Interviewer: A tyrosine sits on a helix of our target, a CarD-like protein from Erysipelotrichaceae, amid nonpolar and charged side chains. The target reads: MISLYKVKDIVVYRRDVCRITGKKRSDFTGEQCYILEPYFPTSGSVSIQVPVSNKAGHIRDLITKEEINQLIIDTPDLETLESKPANMKSQYASLLKGNDISELVRIIKTSYGRNQERLEQHKKLASIDDEYLQIAEKYLYEELSVVLDLSIEDTKEYFEKEVAKLSLE

The starting binder, a nanobody, reads: EVQLVESGGRLVRTGGSLRLSCAASGSTEAVDFDGWFRQAPGKEREVVALIFPDSGTDWHADFVKGRFTISRDNAKNTVYLQMNSLKPEDTAVYYCAAGKYFGKPSYWGQGTQVTVSS

Predicted structure:
């Protein structure tokens, strides 16, 4: 069921945390739309208009604190991607297109594991792993930081510590 | 590929201090965190402190806060646990451990006994 959002609500649009700043009828389609602004804007950031119907399913609620706790519990056992040199970019991109936040953790685990394997083999690290690691960490910790009311840096430290604590029990 | 060897455990009196060392050898660049754990007789192993080499961030369990301090000397590949104001309930075998990012510890030392007398 699609829930009704109000102005000032915080939502997630295609993995980006956004704030609803208004509603307006589209000049193009005539349908009612939310006006979204990125919560963490960068240069070149623009407002986004998304139909209130949300038929494409691109808008969702923020993850809850209970869901964060479950993600932490699940993290040690989440599977990494297969290390296939010819298609790592395609595999990472496929996970990013999804809407499941655990897929971001899988990207992170995969990149760290591949970096460790290459260091053990005295090989240069792959730039594709660094690129997707940065993207996945950005999406993950931005959303978590809003829910936990912490800085990005403090959120990462919190997640790391909690995973380490719970995986040892 | 990584071997961990603890040292420094001994008998000390209540209120005393002790410093444990954990020397790592092998492919030490392959691990992302180090920690100290302990197991008292008849109890489950519990985490005492963690350190994350990249950020230098550390964490200590509530039952040791203000008394124990984890630290790392990267040049020597050695992790320390400084234990102050020791209590009889700190009596346990202390283990160091290391593991991969977001994983469970993969490498464990053999343990060093700490005994705190009344």
């Amino acid at each position: 069921m699609i829930s009704l959002y109000k102005v000032k609500d915080i939502v997630v649009y295609r993995r980006d945390v956004c704030r609803i700043t208004g509603k307006k009828r589209s000049d193009f389609t005539g349908e009612q739309c939310y006006i979204l602004e990125p919560y963490f804007p960068t240069s070149g950031s623009v407002s986004i208009q998304v139909p209130v119907s949300n038929k494409a399913g691109h808008i969702r609620d923020l993850i809850t604190k209970e869901e964060i706790n479950q993600l932490i519990i699940d993290t040690p056992d989440l599977e990494t991607l297969e290390s296939k040199p010819a298609n790592m970019k395609s595999q990472y991109a496929s996970l990013l297109k999804g809407n499941d936040i655990s897929e971001l953790v899988r990207i992170i685990k995969t990149s760290y594991g591949r970096n460790q394997e290459r260091l053990e083999q005295h090989k240069k690290l792959a730039s594709i792993d660094d690129e997707y690691l940065q993207i996945a960490e950005k999406y993950l910790y931005e959303e978590l930081s809003v829910v936990l009311d912490l800085s990005i840096e403090d959120t990462k430290e919190y997640f790391e510590k909690e995973v380490a604590k719970l995986s040892l029990e | 590929e990584v071997q961990l060897v603890e040292s420094g455990g001994r008998l000390v009196r209540t209120g005393g201090s002790l410093r444990l060392s954990c020397a790592a050898s092998g492919s030490t660049e392959a691990v992302d965190f180090d920690g100290w754990f302990r197991q008292a007789p008849g109890k489950e192993r519990e985490v005492v402190a963690l350190i994350f080499p990249d950020s230098g961030t550390d964490w200590h369990a509530d039952f040791v806060k203000g008394r124990f301090t984890i630290s790392r000397d990267n040049a020597k590949n050695t992790v320390y646990l400084q234990m102050n104001s020791l209590k009889p309930e700190d009596t346990a075998v202390y283990y160091c451990a290391a593991g991969k990012y977001f994983g469970k510890p993969s490498y464990w030392g053999q343990g060093t006994q700490v005994t705190v007398s009344s």

Designer: That is target Tyr112; numbering is sequential along each chain, with no antibody scheme. All structures and outcomes here are computed, not measured. Each design changes the parent, our best binder so far.

Interviewer: Could valine in place of Phe102 weaken the interaction?

Designer: Yes, it likely weakens it greatly. This CDR3 ring nestles among target Thr75, Val105, Ile108, Phe159 and Val163. With valine, no reliable pose emerges, presumably because it cannot fill that pocket.

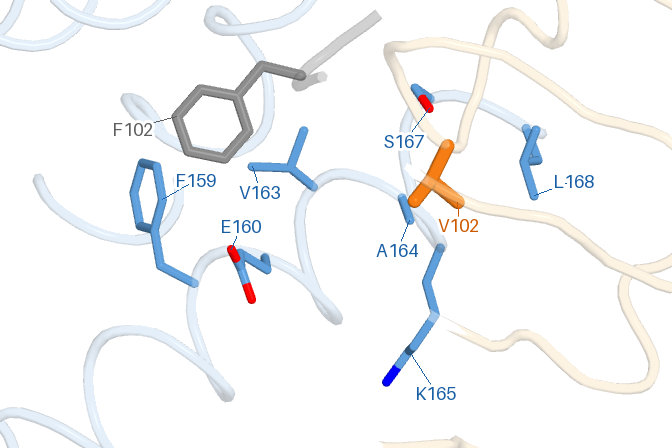
Valine (orange) in place of Phe102 (gray), overlaid on the parent's pose near target Phe159 and Val163 (blue). The close-ups each come from a single predicted structure, whose polar contacts are dashed; only those that persist from model to model count as bonds in the text.

Interviewer: My colleague thinks asparagine in place of both Phe52 and Tyr101 binds more poorly. True?

Designer: Yes, much more poorly, by prediction. Both rings touch target Glu160, which Tyr101 also hydrogen-bonds. Without them the binder has no dependable placement, though either loss could be responsible.

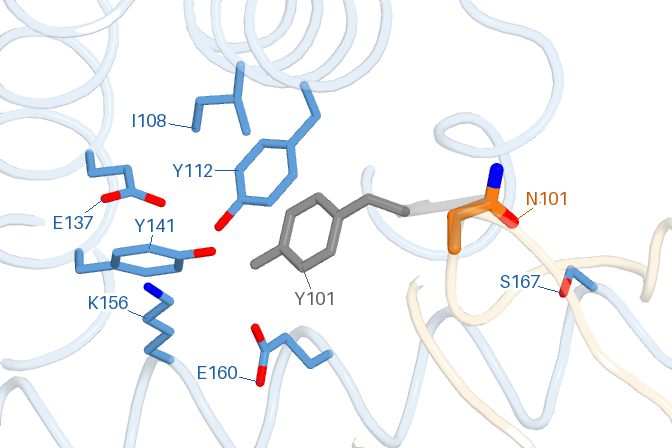
Asparagine in place of Tyr101, overlaid on the parent's pose near target Tyr112 and Glu160.

Interviewer: How would binding shift with glutamate in place of Trp59?

Designer: It would probably not shift. Tryptophan lies against target Lys161 and Lys165; glutamate forms a salt bridge with Lys161, perhaps offsetting the lost packing. The parent stays.

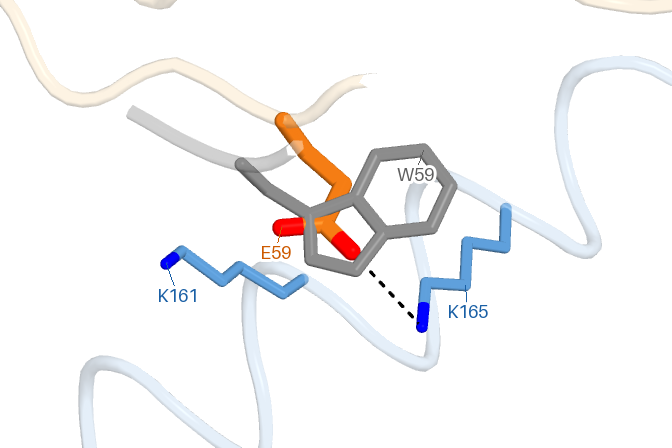
Glutamate in place of Trp59, with target Lys161 and Lys165.

Interviewer: Sum up tyrosine in place of Asp32 with valine in place of Phe102.

Designer: A steep predicted decline. Asp32 hydrogen-bonds target Gln116 in the parent, while this design docks uncertainly. Valine alone already does that, so we learn little about the tyrosine.

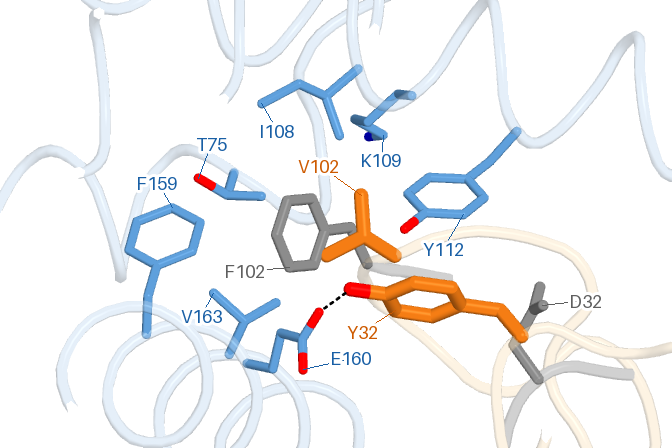
Tyrosine and valine in place of Asp32 and Phe102, with target Ile108 and Tyr112.

Interviewer: Would valine in place of Glu29 and glutamate in place of Phe52 make binding worse or better?

Designer: Far worse in prediction, with no trustworthy pose. Glu29 only grazes the target, but Phe52 rests on target Glu160 and Lys161. An acid there may be repelled by Glu160.

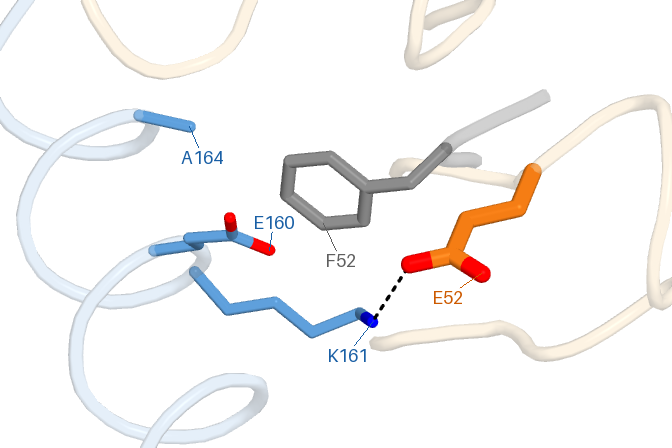
Glutamate in place of Phe52, with target Glu160 and Lys161.

Interviewer: Does phenylalanine in place of Thr57 outperform the parent?

Designer: Yes, by a wide predicted margin. Threonine, in CDR2, meets only target Glu157; the ring also reaches Lys161, plausibly covering the hydrocarbon stems of both charged residues. This becomes the parent.

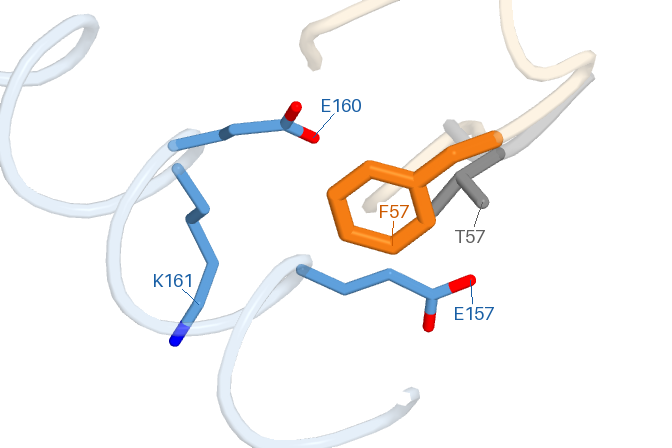
Phenylalanine in place of Thr57, with target Glu157 and Lys161.

Interviewer: Could threonine in place of Leu50 and lysine in place of Asp54 weaken binding?

Designer: Yes, probably severely. Threonine gives up leucine's packing against target Lys161 and Ala164. Lysine trades a hydrogen bond to target Tyr112 for contact with Gln116 and Leu119. Either could hurt.

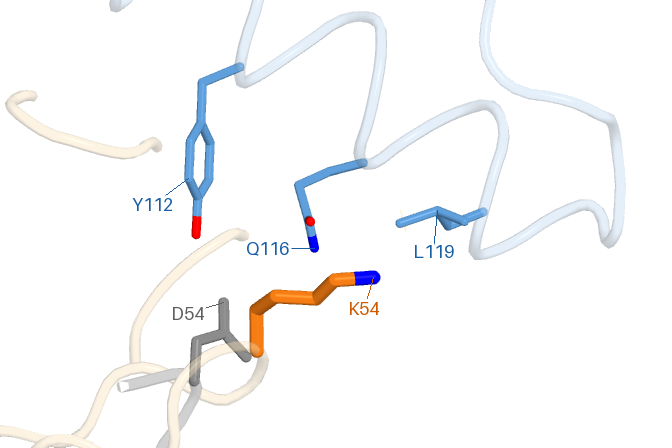
Lysine in place of Asp54, with target Tyr112, Gln116 and Leu119.

Interviewer: My colleague expects poorer binding from arginine in place of Phe57 and lysine in place of Pro105. Your opinion?

Designer: The prediction agrees: far poorer. Arginine pairs with target Glu153 and Glu157, but lysine loses proline's contact with target Ala164, and the binder shifts. New salt bridges need not improve an interface.

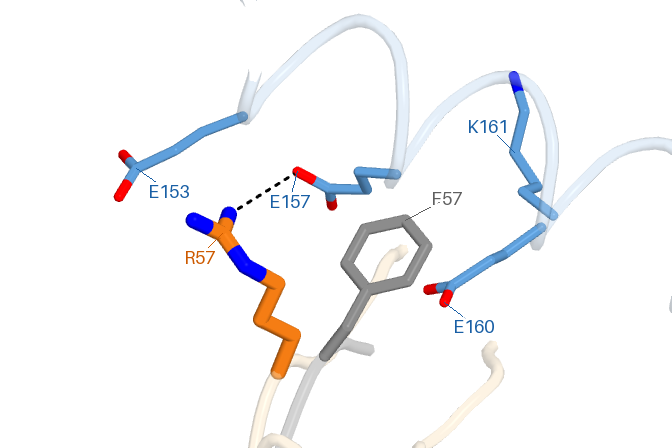
Arginine in place of Phe57, with target Glu153 and Glu157.

Interviewer: How would binding respond to tyrosine in place of Phe102?

Designer: It would likely weaken sharply. One added hydroxyl leaves no convincing pose, suggesting that the pocket around target Ile108 and Phe159 lacks room or a polar partner for it.

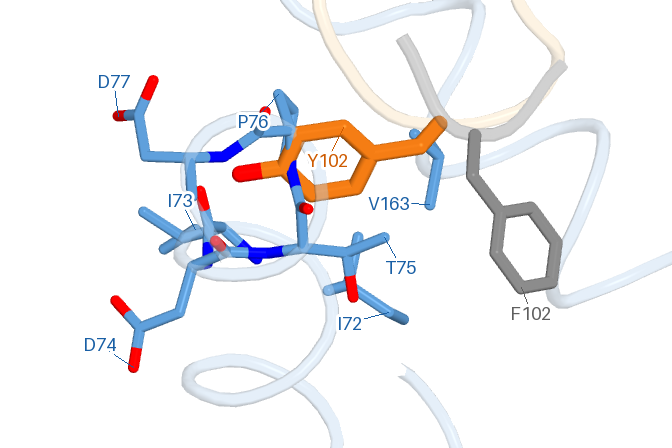
Tyrosine in place of Phe102, overlaid on the parent's pose near target Thr75 and Val163.

Interviewer: Briefly, what follows from methionine in place of Phe52 and serine in place of Gly103?

Designer: A large computed decline. Methionine keeps the ring's contact with target Glu160 but loses Ala164, while serine, like glycine, only brushes the target. These modest differences don't fully explain the drop.

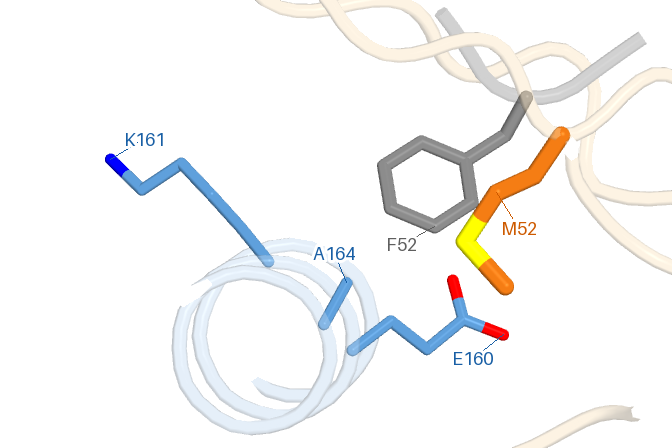
Methionine in place of Phe52, with target Glu160 and Ala164.

Interviewer: Would methionine in place of Glu29 and asparagine in place of Phe33 be worse or better?

Designer: Neither, as modelled. Methionine keeps contact with target Glu120 and adds Leu119, while asparagine loses the ring's hold on target Ala164. The effects may cancel, and the parent stays.

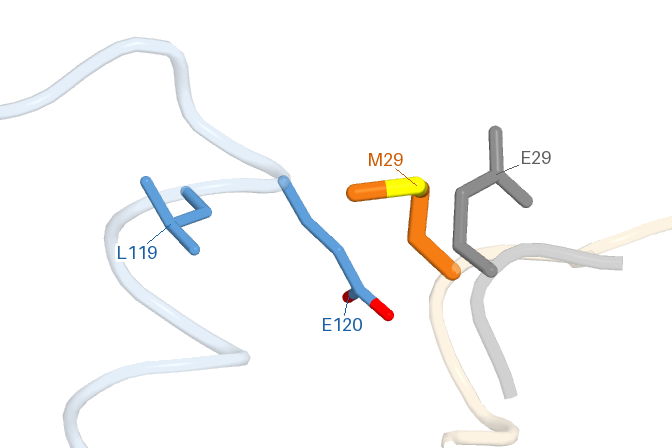
Methionine in place of Glu29, with target Leu119 and Glu120.

Interviewer: Does tyrosine in place of Phe33, with aspartate in place of Leu50, outperform the parent?

Designer: No, it is predicted to underperform badly. Both original residues press against target Ala164; tyrosine makes no lasting contact and aspartate hardly reaches it. That surface probably prefers nonpolar cover.

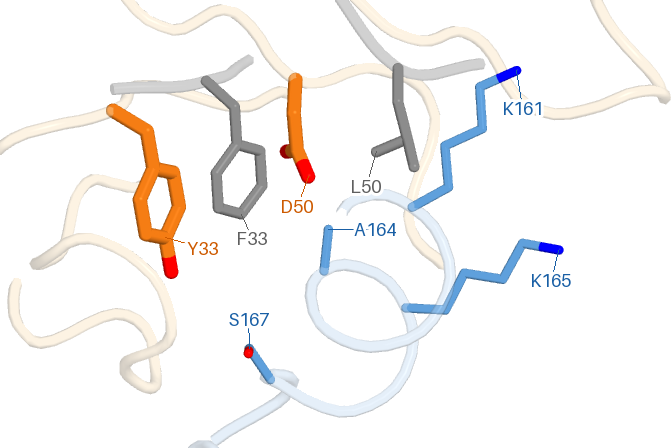
Tyrosine and aspartate in place of Phe33 and Leu50, with target Lys161 and Ala164.

Interviewer: Could tyrosine in place of Asp32, with arginine in place of both Phe102 and Lys104, weaken binding?

Designer: Yes, likely by a lot, and no credible pose remains. I suspect the charge replacing Phe102 beside target Ile108 and Phe159, although this design doesn't isolate it.

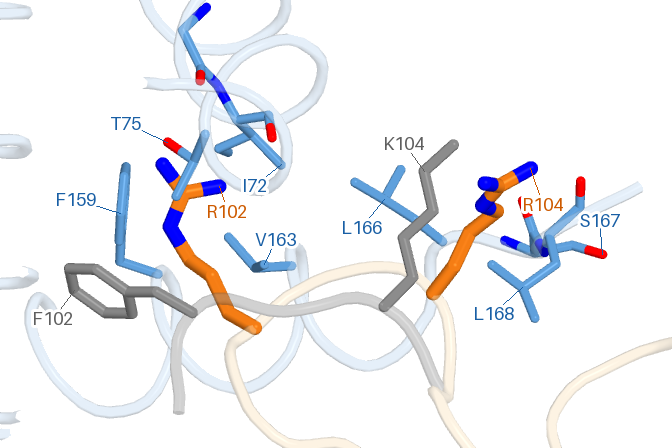
Arginines in place of Phe102 and Lys104, overlaid on the parent's pose near target Phe159 and Leu166.

Interviewer: Is my colleague right that alanine in place of Gly99, with arginine in place of Lys104, binds more poorly?

Designer: No, it is predicted to bind more strongly. Alanine meets target Ser167 and Leu168, where glycine has no stable contact. Lysine touches target Pro76 and Leu166; arginine keeps Pro76, salt-bridges Asp77 and hydrogen-bonds the Leu166 backbone. Either change may help, and both carry forward.

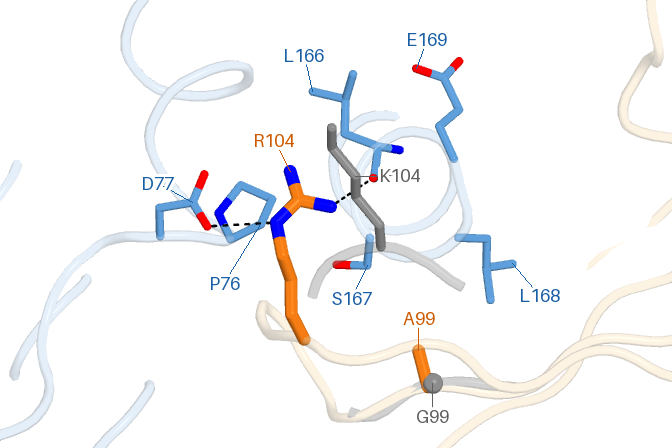
Alanine and arginine in place of Gly99 and Lys104, with the parent overlaid on the new pose, near target Asp77 and Leu168.

Interviewer: How would binding shift with leucine in place of Tyr101?

Designer: It would likely weaken greatly. Tyrosine leans on target Tyr112 and hydrogen-bonds Glu160. Leucine still touches Glu160 but loses both those interactions, and new contacts with target Ala164 and Ser167 apparently cannot compensate.

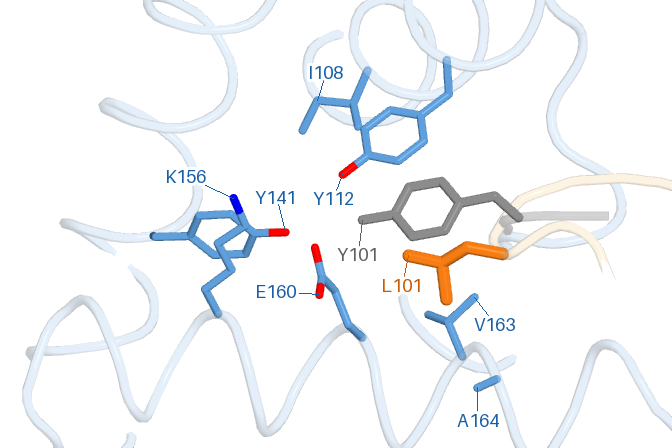
Leucine in place of Tyr101, with target Tyr112, Glu160 and Ala164.

Interviewer: Sum up valine in place of Phe33, aspartate in place of Trp59 and tyrosine in place of Phe102.

Designer: A large predicted decline, with no settled pose. The parent's Phe33 covers target Ala164 and Leu168, and its Trp59 the nearby lysines. Still, tyrosine at 102, damaging alone earlier, may be explanation enough.

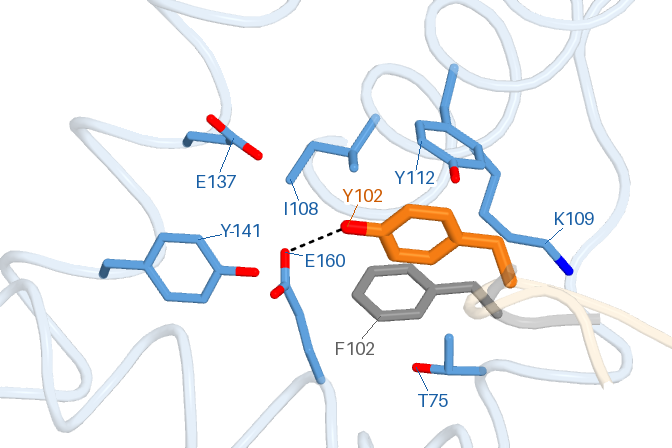
Tyrosine in place of Phe102, with target Ile108 and Lys109.

Interviewer: Would aspartate in place of Trp59, leucine in place of Tyr101 and phenylalanine in place of Gly103 be worse or better?

Designer: Better, by prediction, and all three carry forward. The pose shifts. Glycine's backbone hydrogen bond to target Ser167 gives way to a ring against target Thr80, Lys109, Tyr112 and Gly113. Leucine touches target Tyr112 and Glu160 without tyrosine's hydrogen bond, and aspartate keeps only target Lys165. Since leucine alone hurts, its companions appear to compensate, plausibly through the new ring.

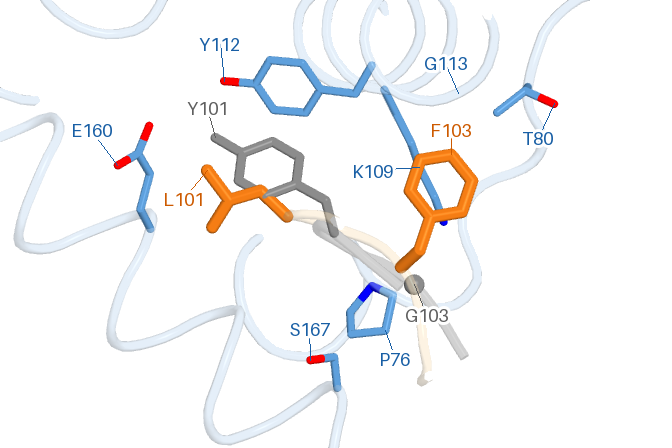
Leucine and phenylalanine in place of Tyr101 and Gly103, with target Thr80, Tyr112 and Glu160.

Interviewer: Which design is best overall?

Designer: That last one, predicted to bind far better than the start. It carries Phe57, Asp59, Ala99, Leu101, Phe103 and Arg104: EVQLVESGGRLVRTGGSLRLSCAASGSTEAVDFDGWFRQAPGKEREVVALIFPDSGFDDHADFVKGRFTISRDNAKNTVYLQMNSLKPEDTAVYYCAAAKLFFRPSYWGQGTQVTVSS

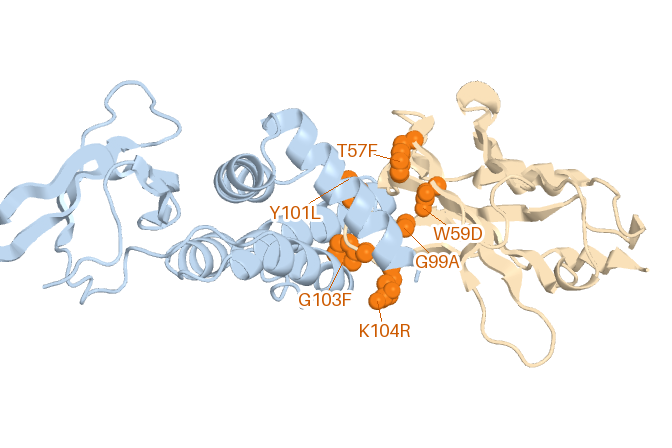
The final complex, target pale blue and binder pale orange, with changed side chains as orange spheres.

Interviewer: So what does this target want?

Designer: The predictions favor phenylalanine at binder position 102, in the pocket lined by target Ile108, Phe159 and Val163. They also favor nonpolar cover along target Lys161 to Leu168, from the binder's Leu50, Phe52 and Phe57, the last being the only gain traced to a single change.

In combination with other changes, they favor binder Phe103 against target Tyr112, and binder Arg104 pairing with target Asp77. Binder position 59 tolerates an acid, while 101 prefers tyrosine unless its surroundings change too.

They discourage shrinking the binder's Phe102 or making it polar, and every design putting a polar or charged residue in place of Leu50, Phe52 or Phe57 fares badly, though always alongside another change. Even beside this target's charged residues, broad packing often seems worth more than added charge.